# Mutating a helical minibinder against a putative nickel-responsive regulator

The target is a putative nickel-responsive regulator from the Asgard group: MSEKFQRFSVSLPKQLLEEFDSVIDLLGMTRSDAIRKAMRDFITRNKWLLTPKEGIVVGSITLILDHEQKYGIMDDLNELQHHHREIINASLHIHLDQQNCMMVLPVRGNAQEIKKLNIDLQAMPEVKETKLTLISAGKKFE

The starting binder has 70 residues: NNEQIKMIRQNMQQLKQMIQELIEALKEMEEEEEEEGSEEEEEEEEAIKEMILQFMAMYMKLQKMLKELQ

The predicted pose of the binder on its target:
Amino acid sequence: MSEKFQRFSVSLPKQLLEEFDSVIDLLGMTRSDAIRKAMRDFITRNKWLLTPKEGIVVGSITLILDHEQKYGIMDDLNELQHHHREIINASLHIHLDQQNCMMVLPVRGNAQEIKKLNIDLQAMPEVKETKLTLISAGKKFE
Amino acid sequence: NNEQIKMIRQNMQQLKQMIQELIEALKEMEEEEEEEGSEEEEEEEEAIKEMILQFMAMYMKLQKMLKELQ
């Protein structure tokens, strides 16, 4: 009994595909394997959209910041963290390079408030990327 | 400087508590191993393990920062 496979096609900017091919070559992957993994990673990164509305959850928000072009980004981040202080348990800021910083925010609390924090962070112009991971073993955190 | 030290210590304490909660969650999932693990359960276990490592690394960095401030 064969597994059900589907085919689809996309059009991509040439440069994006060239960059993708360069990375998968370094990893020793086929395009097919890399695309499957990328889709799985995208689904996993966005599982927080499916988290139930109730209960206490534990999670982590990792974000990449544009460091070069923003005055007062740390003040803006501090203000947002103060607004959400009940769910943010720690904060670590790591310089990556001239243009990028990484920040890690362990979070614990109401899932909907954590989702709102992630949305508020994504809305900041200085934030290039956020990754929210929520642990949904809900019975155990109550 | 004293407020900075206080915040780091509070962050470290909260990280330790979160790590303990995650370890307990992982143990409980592993104790249910007589049932075949689903792909979703394996992904959750992997996410918990990665988060424990991430929080431990944060704890160690904050500990180093605390030592440098004292």

The binder lays two helices across a site formed mainly by target strands, which carry Val58 to Ser60, Leu92, Val104 to Arg108, Thr133 and Ile135. Target loop residues Asn89 to Ser91, Ser136, Ala137 and Phe141 complete it. Mutated residues below are always the binder's, and the partners they touch are the target's.

All structures are modelled, and each effect comes from comparing predicted interfaces rather than from measurement. Each design is built on the running best and judged against it.

## Design 1: p.Gln14Asn and p.Met51Glu

Gln14, on helix 1, rests against target Asn89, while Met51, on helix 2, lies over Gly59, Thr133 and Ile135. Predicted affinity rises, and this becomes the running best.

Asn14 adds a hydrogen bond to the Asn89 backbone, and Glu51 bonds to Ser60 while still touching Thr133. Elsewhere, binder Leu22 gains Ile135, though some contacts lapse, including the salt bridge from binder Glu43 to Lys47. The new hydrogen bonds may explain the gain, but neither mutation is tested alone.

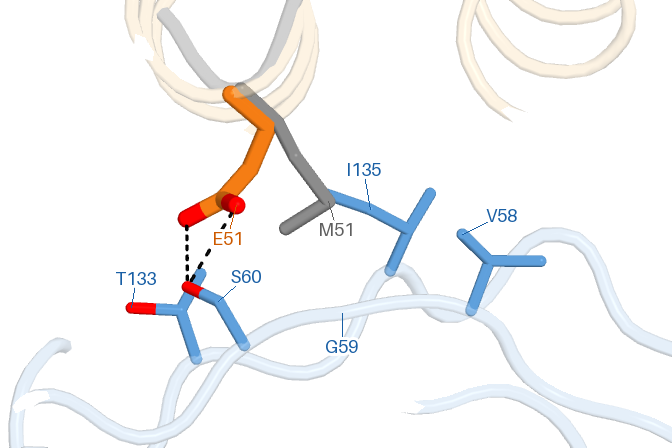
p.Met51Glu near Ser60, Thr133 and Ile135, with the old side chain gray, the new one orange and target residues blue. Each close-up shows one of several predicted models, with close polar atoms joined by dashes; the text counts only contacts that most of the models share.

## Design 2: p.Glu21Ile and p.Phe55Val

Glu21 forms a salt bridge with target Arg108 and touches Phe141; Phe55 covers Ser60 and Pro106. The calculation strongly disfavors the pair.

No reliable pose emerges. Losing the charge pair, shrinking the aromatic side chain, or both could be responsible.

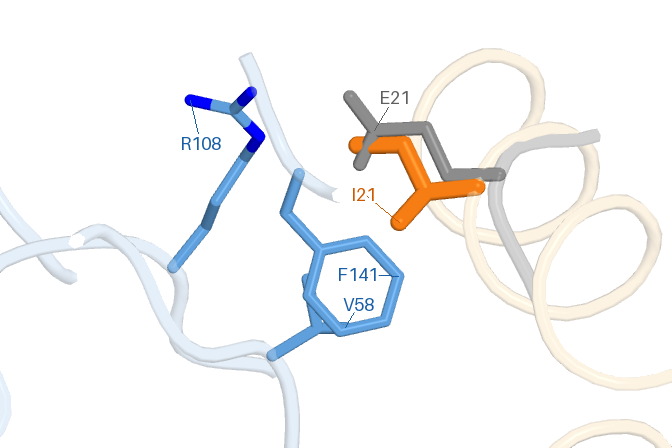
p.Glu21Ile laid onto the earlier pose, beside target Arg108 and Phe141.

## Design 3: p.Asn11Trp

Asn11, on helix 1, touches target Ala90. The mutation is predicted to strengthen binding and joins the running best.

Trp11 keeps Ala90 and extends to Ser91. Engaging more of this loop is the likely benefit.

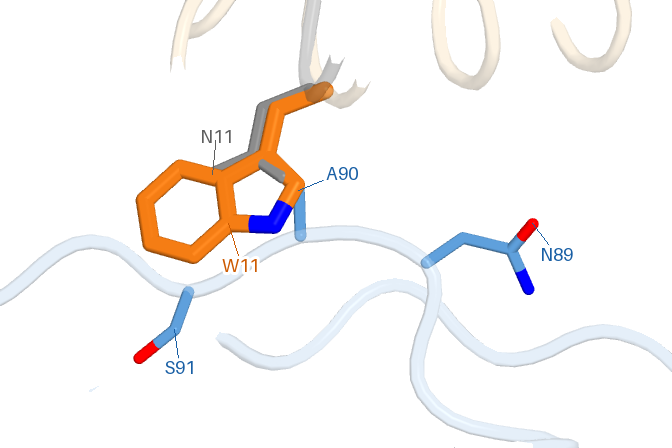
p.Asn11Trp beside target Asn89, Ala90 and Ser91.

## Design 4: p.Glu21Leu and p.Ala47Phe

Glu21 pairs with target Arg108 and leans on Phe141, while binder Ala47 only grazes Ile135. By the model, this design is far less likely to bind.

The complex cannot be placed with confidence. Leucine cannot make the salt bridge, though a bulky ring at 47 might also crowd the interface.

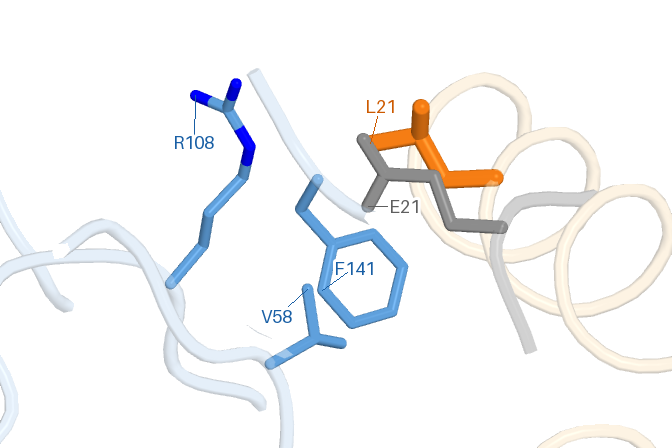
p.Glu21Leu near target Val58, Arg108 and Phe141.

## Design 5: p.Met18Val

Met18 reaches from helix 1 to target Val58, Asn89, Pro106 and Val107. Predicted affinity falls sharply.

Val18 gives up these partners and touches only Arg108, and binder Gln54 loses its packing against Val104. A short, β-branched side chain probably cannot fill the space that methionine occupies.

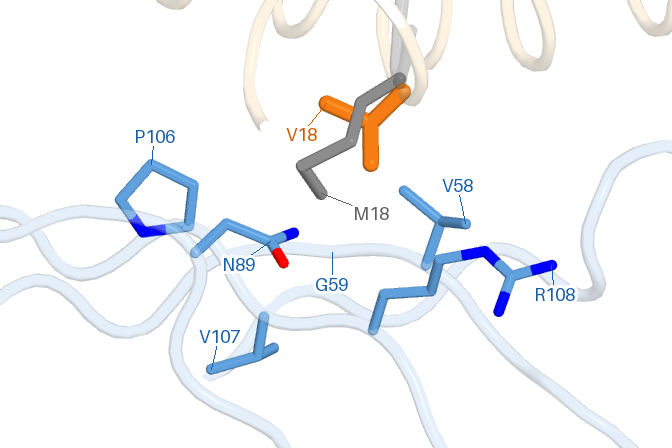
p.Met18Val among target Val58, Asn89, Pro106, Val107 and Arg108.

## Design 6: p.Leu62His

Leu62, on helix 2, has no persistent partner on the target. The mutation is predicted to be harmful.

His62 touches Leu92 and hydrogen-bonds to the Ser91 backbone, so the contacts do not explain the loss. Leucine may matter for the binder's own packing.

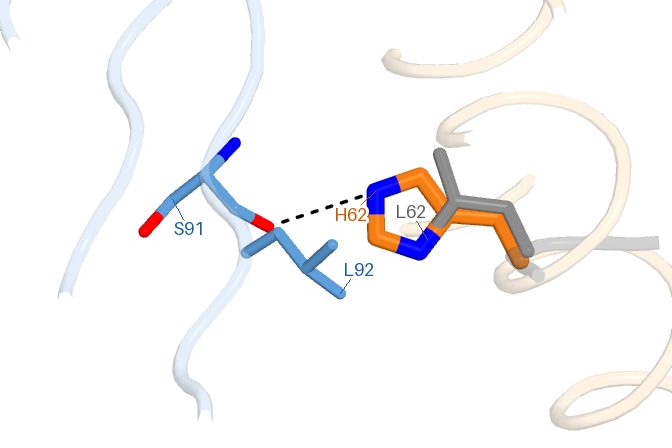
p.Leu62His beside target Ser91 and Leu92.

## Design 7: p.Asn14Thr, p.Glu21Ser and p.Lys61Trp

Asn14 bonds to the target Asn89 backbone, Glu21 engages Arg108 and Phe141, and Lys61 lies against Leu92. Together the mutations are predicted to weaken binding greatly.

There is no trustworthy pose to inspect. Each replacement of Glu21 has accompanied a large loss, which points to its salt bridge, although other mutations are always present.

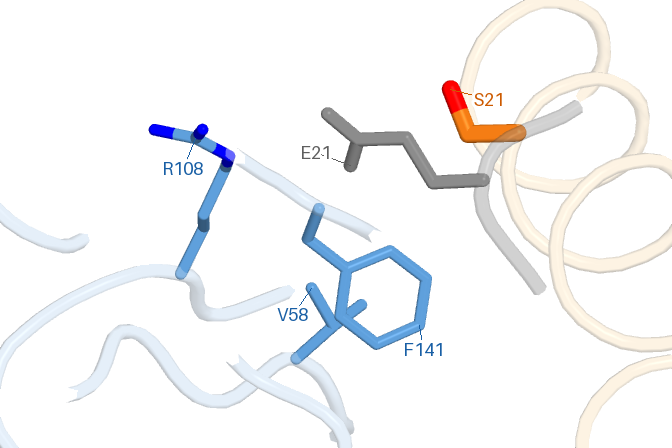
p.Glu21Ser near target Arg108 and Phe141.

## Design 8: p.Leu53Ala

Leu53, on helix 2, makes no lasting target contact. Trimming it is predicted to be harmless but brings no gain, so leucine stays.

Ala53 is equally out of contact, which likely explains the indifference.

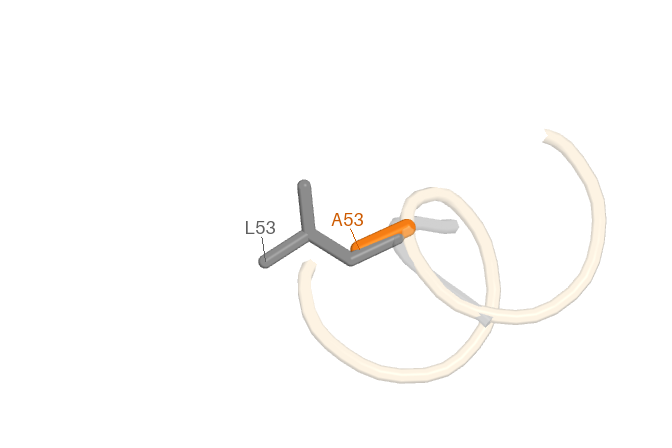
p.Leu53Ala, with no target residue close enough to draw.

## Design 9: p.Leu22Pro, p.Glu24Ala and p.Glu28Met

Leu22 sits against target Val58 and Ile135, Glu24 has no regular partner, and Glu28 here forms a salt bridge with Lys140. The combination is heavily disfavored by the calculation.

No dependable pose results. Proline is the main suspect, since it removes a hydrophobic contact and interrupts the backbone hydrogen bonding of helix 1, but it is not isolated.

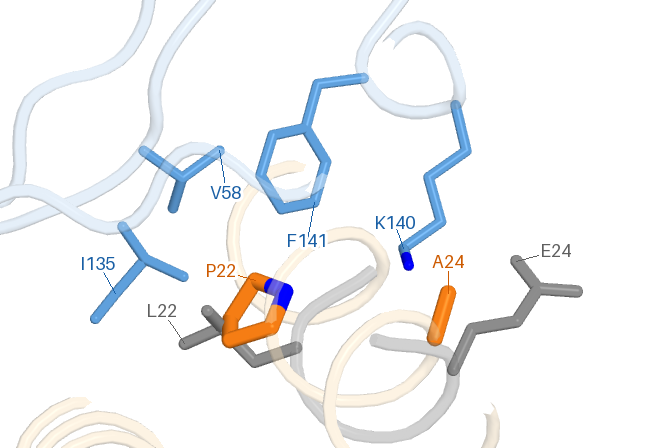
p.Leu22Pro and p.Glu24Ala laid onto the earlier pose, near target Val58, Ile135, Lys140 and Phe141.

## Design 10: p.Gln17Asn, p.Glu44Arg and p.Gln54Leu

Gln17 brushes target Arg108, Glu44 has no stable contact in the running best, and Gln54 bonds to Ser60 and touches Val104. This design is more likely to bind, by the model, and all three mutations carry forward.

Asn17 stays clear of the target, Arg44 bonds to the Ser136 backbone, and Leu54 keeps Val104 while giving up the Ser60 bond. Binder Glu51 gains a bond to the Ser60 backbone. A nonpolar neighbor may suit Val104 better, but the credit cannot be divided.

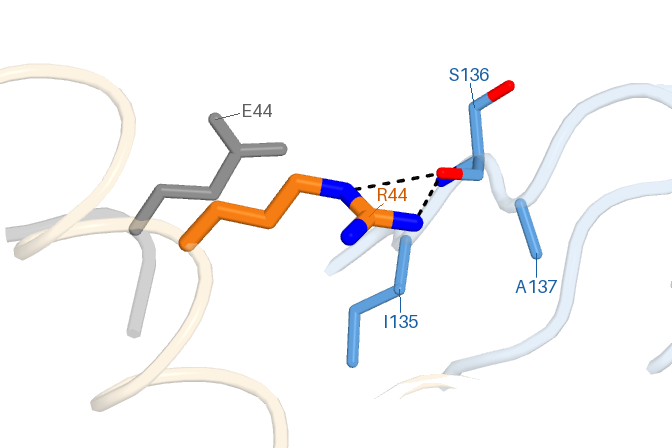
p.Glu44Arg beside target Ile135, Ser136 and Ala137.

## Design 11: p.Trp11Asp, p.Arg44Glu and p.Glu51Met

Trp11 covers target Ala90 and Ser91, Arg44 bonds to Ser136, and Glu51 bonds to Ser60 while touching Thr133 and Ile135. Predicted affinity is about level, and the running best stands.

Asp11 keeps Ala90 and bonds to the Ser91 backbone, Glu44 also bonds to Ser136, and Met51 packs over Gly59, Thr133 and Ile135. Different chemistries seem able to serve these spots, though gains and losses could be cancelling.

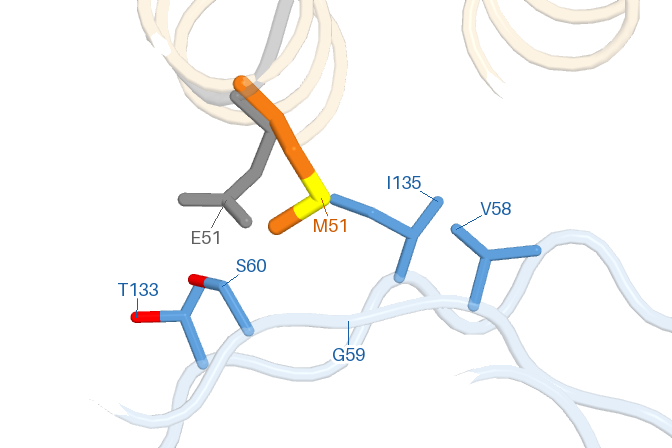
p.Glu51Met near target Gly59, Ser60, Thr133 and Ile135.

## Design 12: p.Leu15Phe, p.Ile48Thr and p.Met58Phe

Leu15 contacts target Ala90 and Pro106, Ile48 contacts Ile135, and Met58 spans Leu92, Val104 and Pro106. Predicted affinity drops steeply.

The model finds no convincing arrangement. Two rigid rings may overfill the space around Pro106, and threonine offers Ile135 less nonpolar surface.

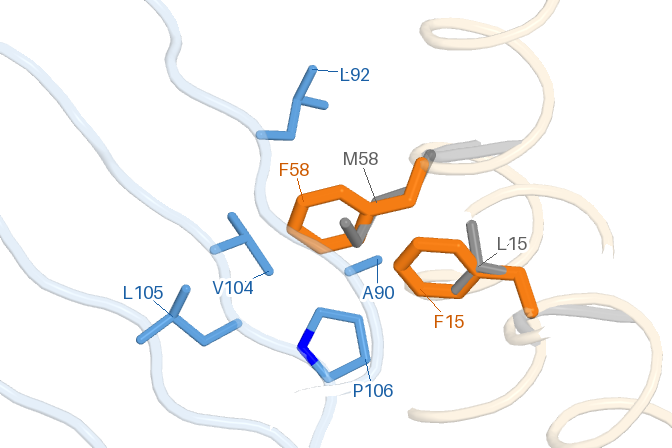
p.Met58Phe and p.Leu15Phe laid onto the earlier pose, near target Ala90, Leu92, Val104 and Pro106.

## Design 13: p.Glu28Asp

In the running best, Glu28 no longer holds a target partner. The calculation is indifferent to shortening it, and glutamate remains.

Asp28 finds no partner either, suggesting that this end of helix 1 contributes little.

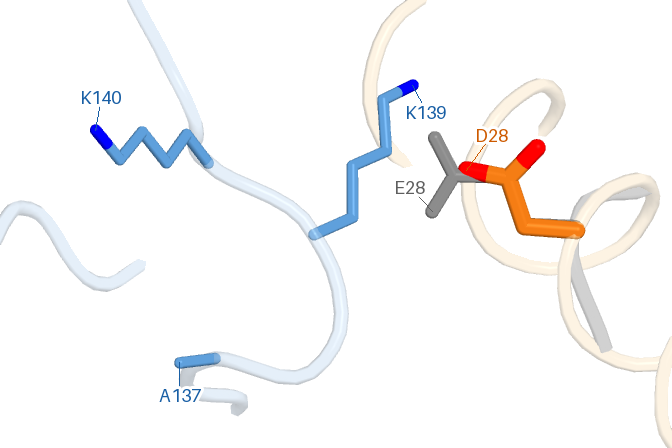
p.Glu28Asp near target Ala137, Lys139 and Lys140.

## Design 14: p.Trp11Tyr, p.Met18Leu and p.Glu28Tyr

Trp11 lies on target Ala90 and Ser91, Met18 on Asn89, Pro106 and Val107, and Glu28 is unengaged. By the model, binding is about as likely as before, so none is kept.

Tyr11 preserves the loop contacts, Leu18 touches Val58, Asn89 and Arg108, and Tyr28 meets Lys140. Leucine apparently has the reach at 18 that valine lacks.

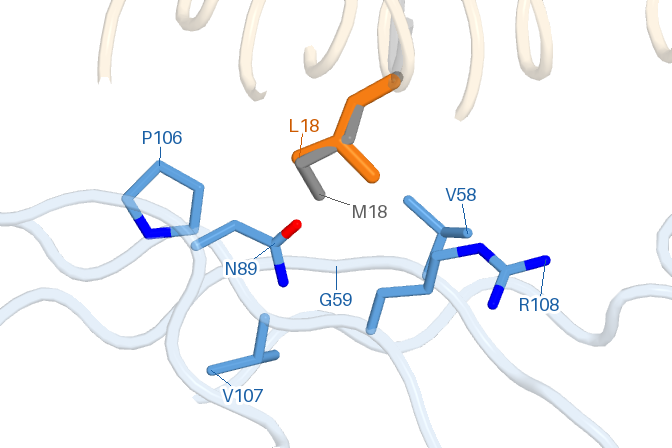
p.Met18Leu among target Val58, Asn89, Pro106 and Arg108.

## Design 15: p.Ala47Thr and p.Lys61Thr

Binder Ala47 skims target Ile135, and Lys61 rests on Leu92. The pair is predicted to be neutral and is not adopted.

Thr47 settles against Ile135 and Thr61 retains Leu92, so the contact at 61 seems not to need a charge.

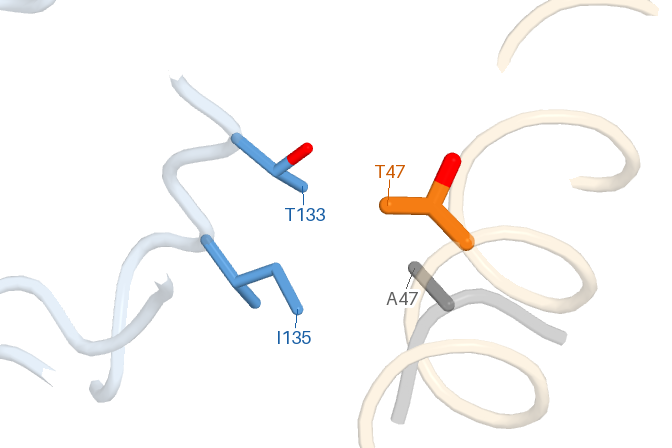
p.Ala47Thr beside target Thr133 and Ile135.

## Design 16: p.Gln13Arg and p.Met56Arg

Neither Gln13, on helix 1, nor Met56, on helix 2, engages the target. Predicted affinity hardly moves, leaving the running best in place.

Neither arginine finds a partner, so the added charge probably goes unused.

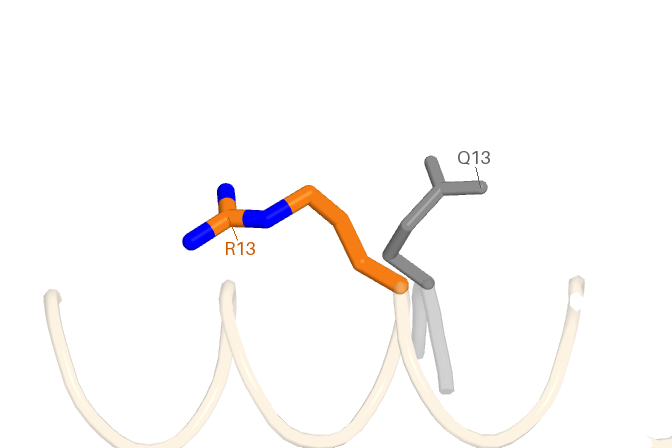
p.Gln13Arg, with no target residue within drawing range.

## Design 17: p.Glu34Ala

Glu34 lies in the loop between the binder's helices, without a target partner. The mutation is neither favored nor disfavored by the calculation and is set aside.

Ala34 likewise stays off the interface.

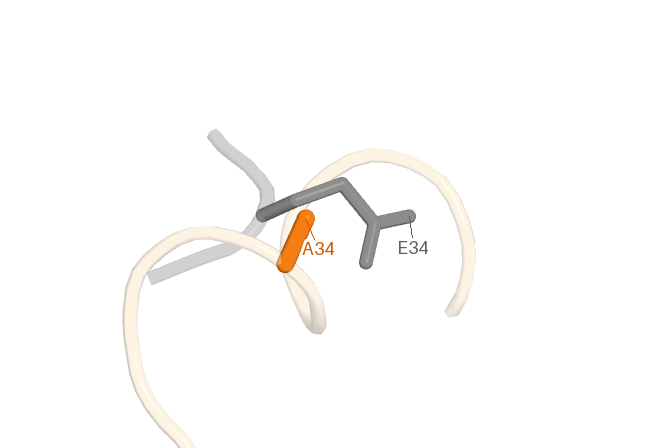
p.Glu34Ala, with no target residue near enough to show.

## Design 18: p.Arg44Tyr, p.Lys61Ile and p.Met65Gln

Arg44 bonds to the target Ser136 backbone, Lys61 lies on Leu92, and Met65 just reaches that leucine. The set is predicted to leave binding much the same and is not retained.

Tyr44 keeps the bond and adds Ile135, while Ile61 and Gln65 mirror their predecessors. Binder Glu51 loses its Ser60 backbone bond, perhaps offsetting the extra packing.

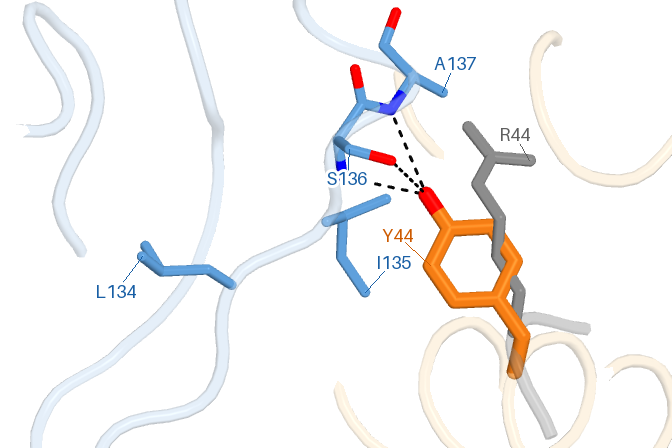
p.Arg44Tyr beside target Ile135, Ser136 and Ala137.

## Design 19: p.Lys6Arg

Lys6, early in helix 1, makes no sustained target contact. Predicted affinity is essentially unchanged, and lysine stays.

Arg6 keeps the charge and also remains unengaged.

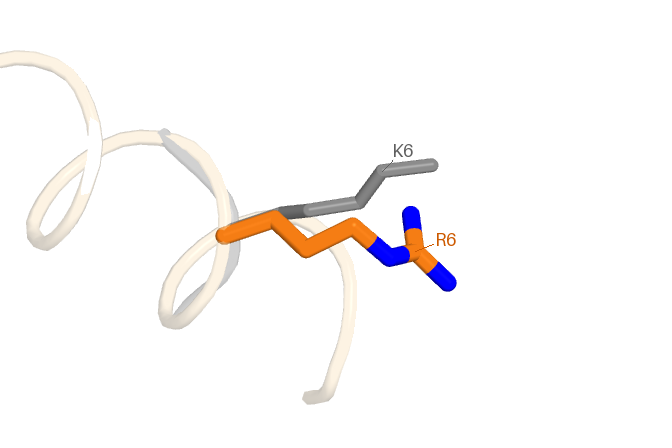
p.Lys6Arg, with no target residue close enough to appear.

## The overall best

Design 10 is the overall best, carrying p.Asn11Trp, p.Gln14Asn, p.Gln17Asn, p.Glu44Arg, p.Met51Glu and p.Gln54Leu. Its interface is modelled with confidence, and it is predicted to bind far better than the start.

Its sequence is: NNEQIKMIRQWMQNLKNMIQELIEALKEMEEEEEEEGSEEEEEREEAIKEEILLFMAMYMKLQKMLKELQ

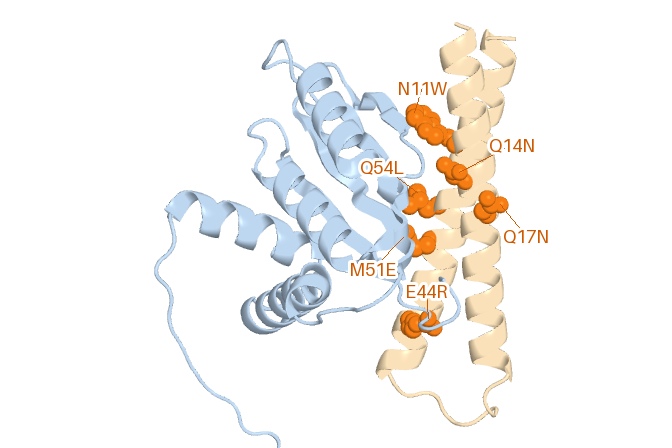
The final complex, with the target pale blue, the binder pale orange and side chains that differ from the start as orange spheres.

## What this target wants

The predictions favor a hydrophobic center on the target's strands. Binder Leu15, Met18, Phe55 and Met58 surround Pro106, Leu22 and Ile48 cover Ile135, and Leu54 meets Val104. Position 18 appears to need length, as in methionine or leucine.

Around this center, they favor keeping Glu21 opposite target Arg108, although the evidence comes from combined mutations. Position 11 does well with a side chain that reaches Ser91: tryptophan gives the only isolated gain, and tyrosine and aspartate are tolerated in combinations. Asn14 bonds to the Asn89 backbone, and binder Glu43 pairs with target Lys47. Position 44 can bond to Ser136 as arginine, glutamate or tyrosine, 51 accepts glutamate or methionine, and 61 covers Leu92 as lysine, threonine or isoleucine.

The predictions argue against valine at 18 and histidine at 62, and less directly against proline at 22, valine at 55 and added aromatic bulk at 15 and 58. Mutations away from the interface generally bring no predicted gain.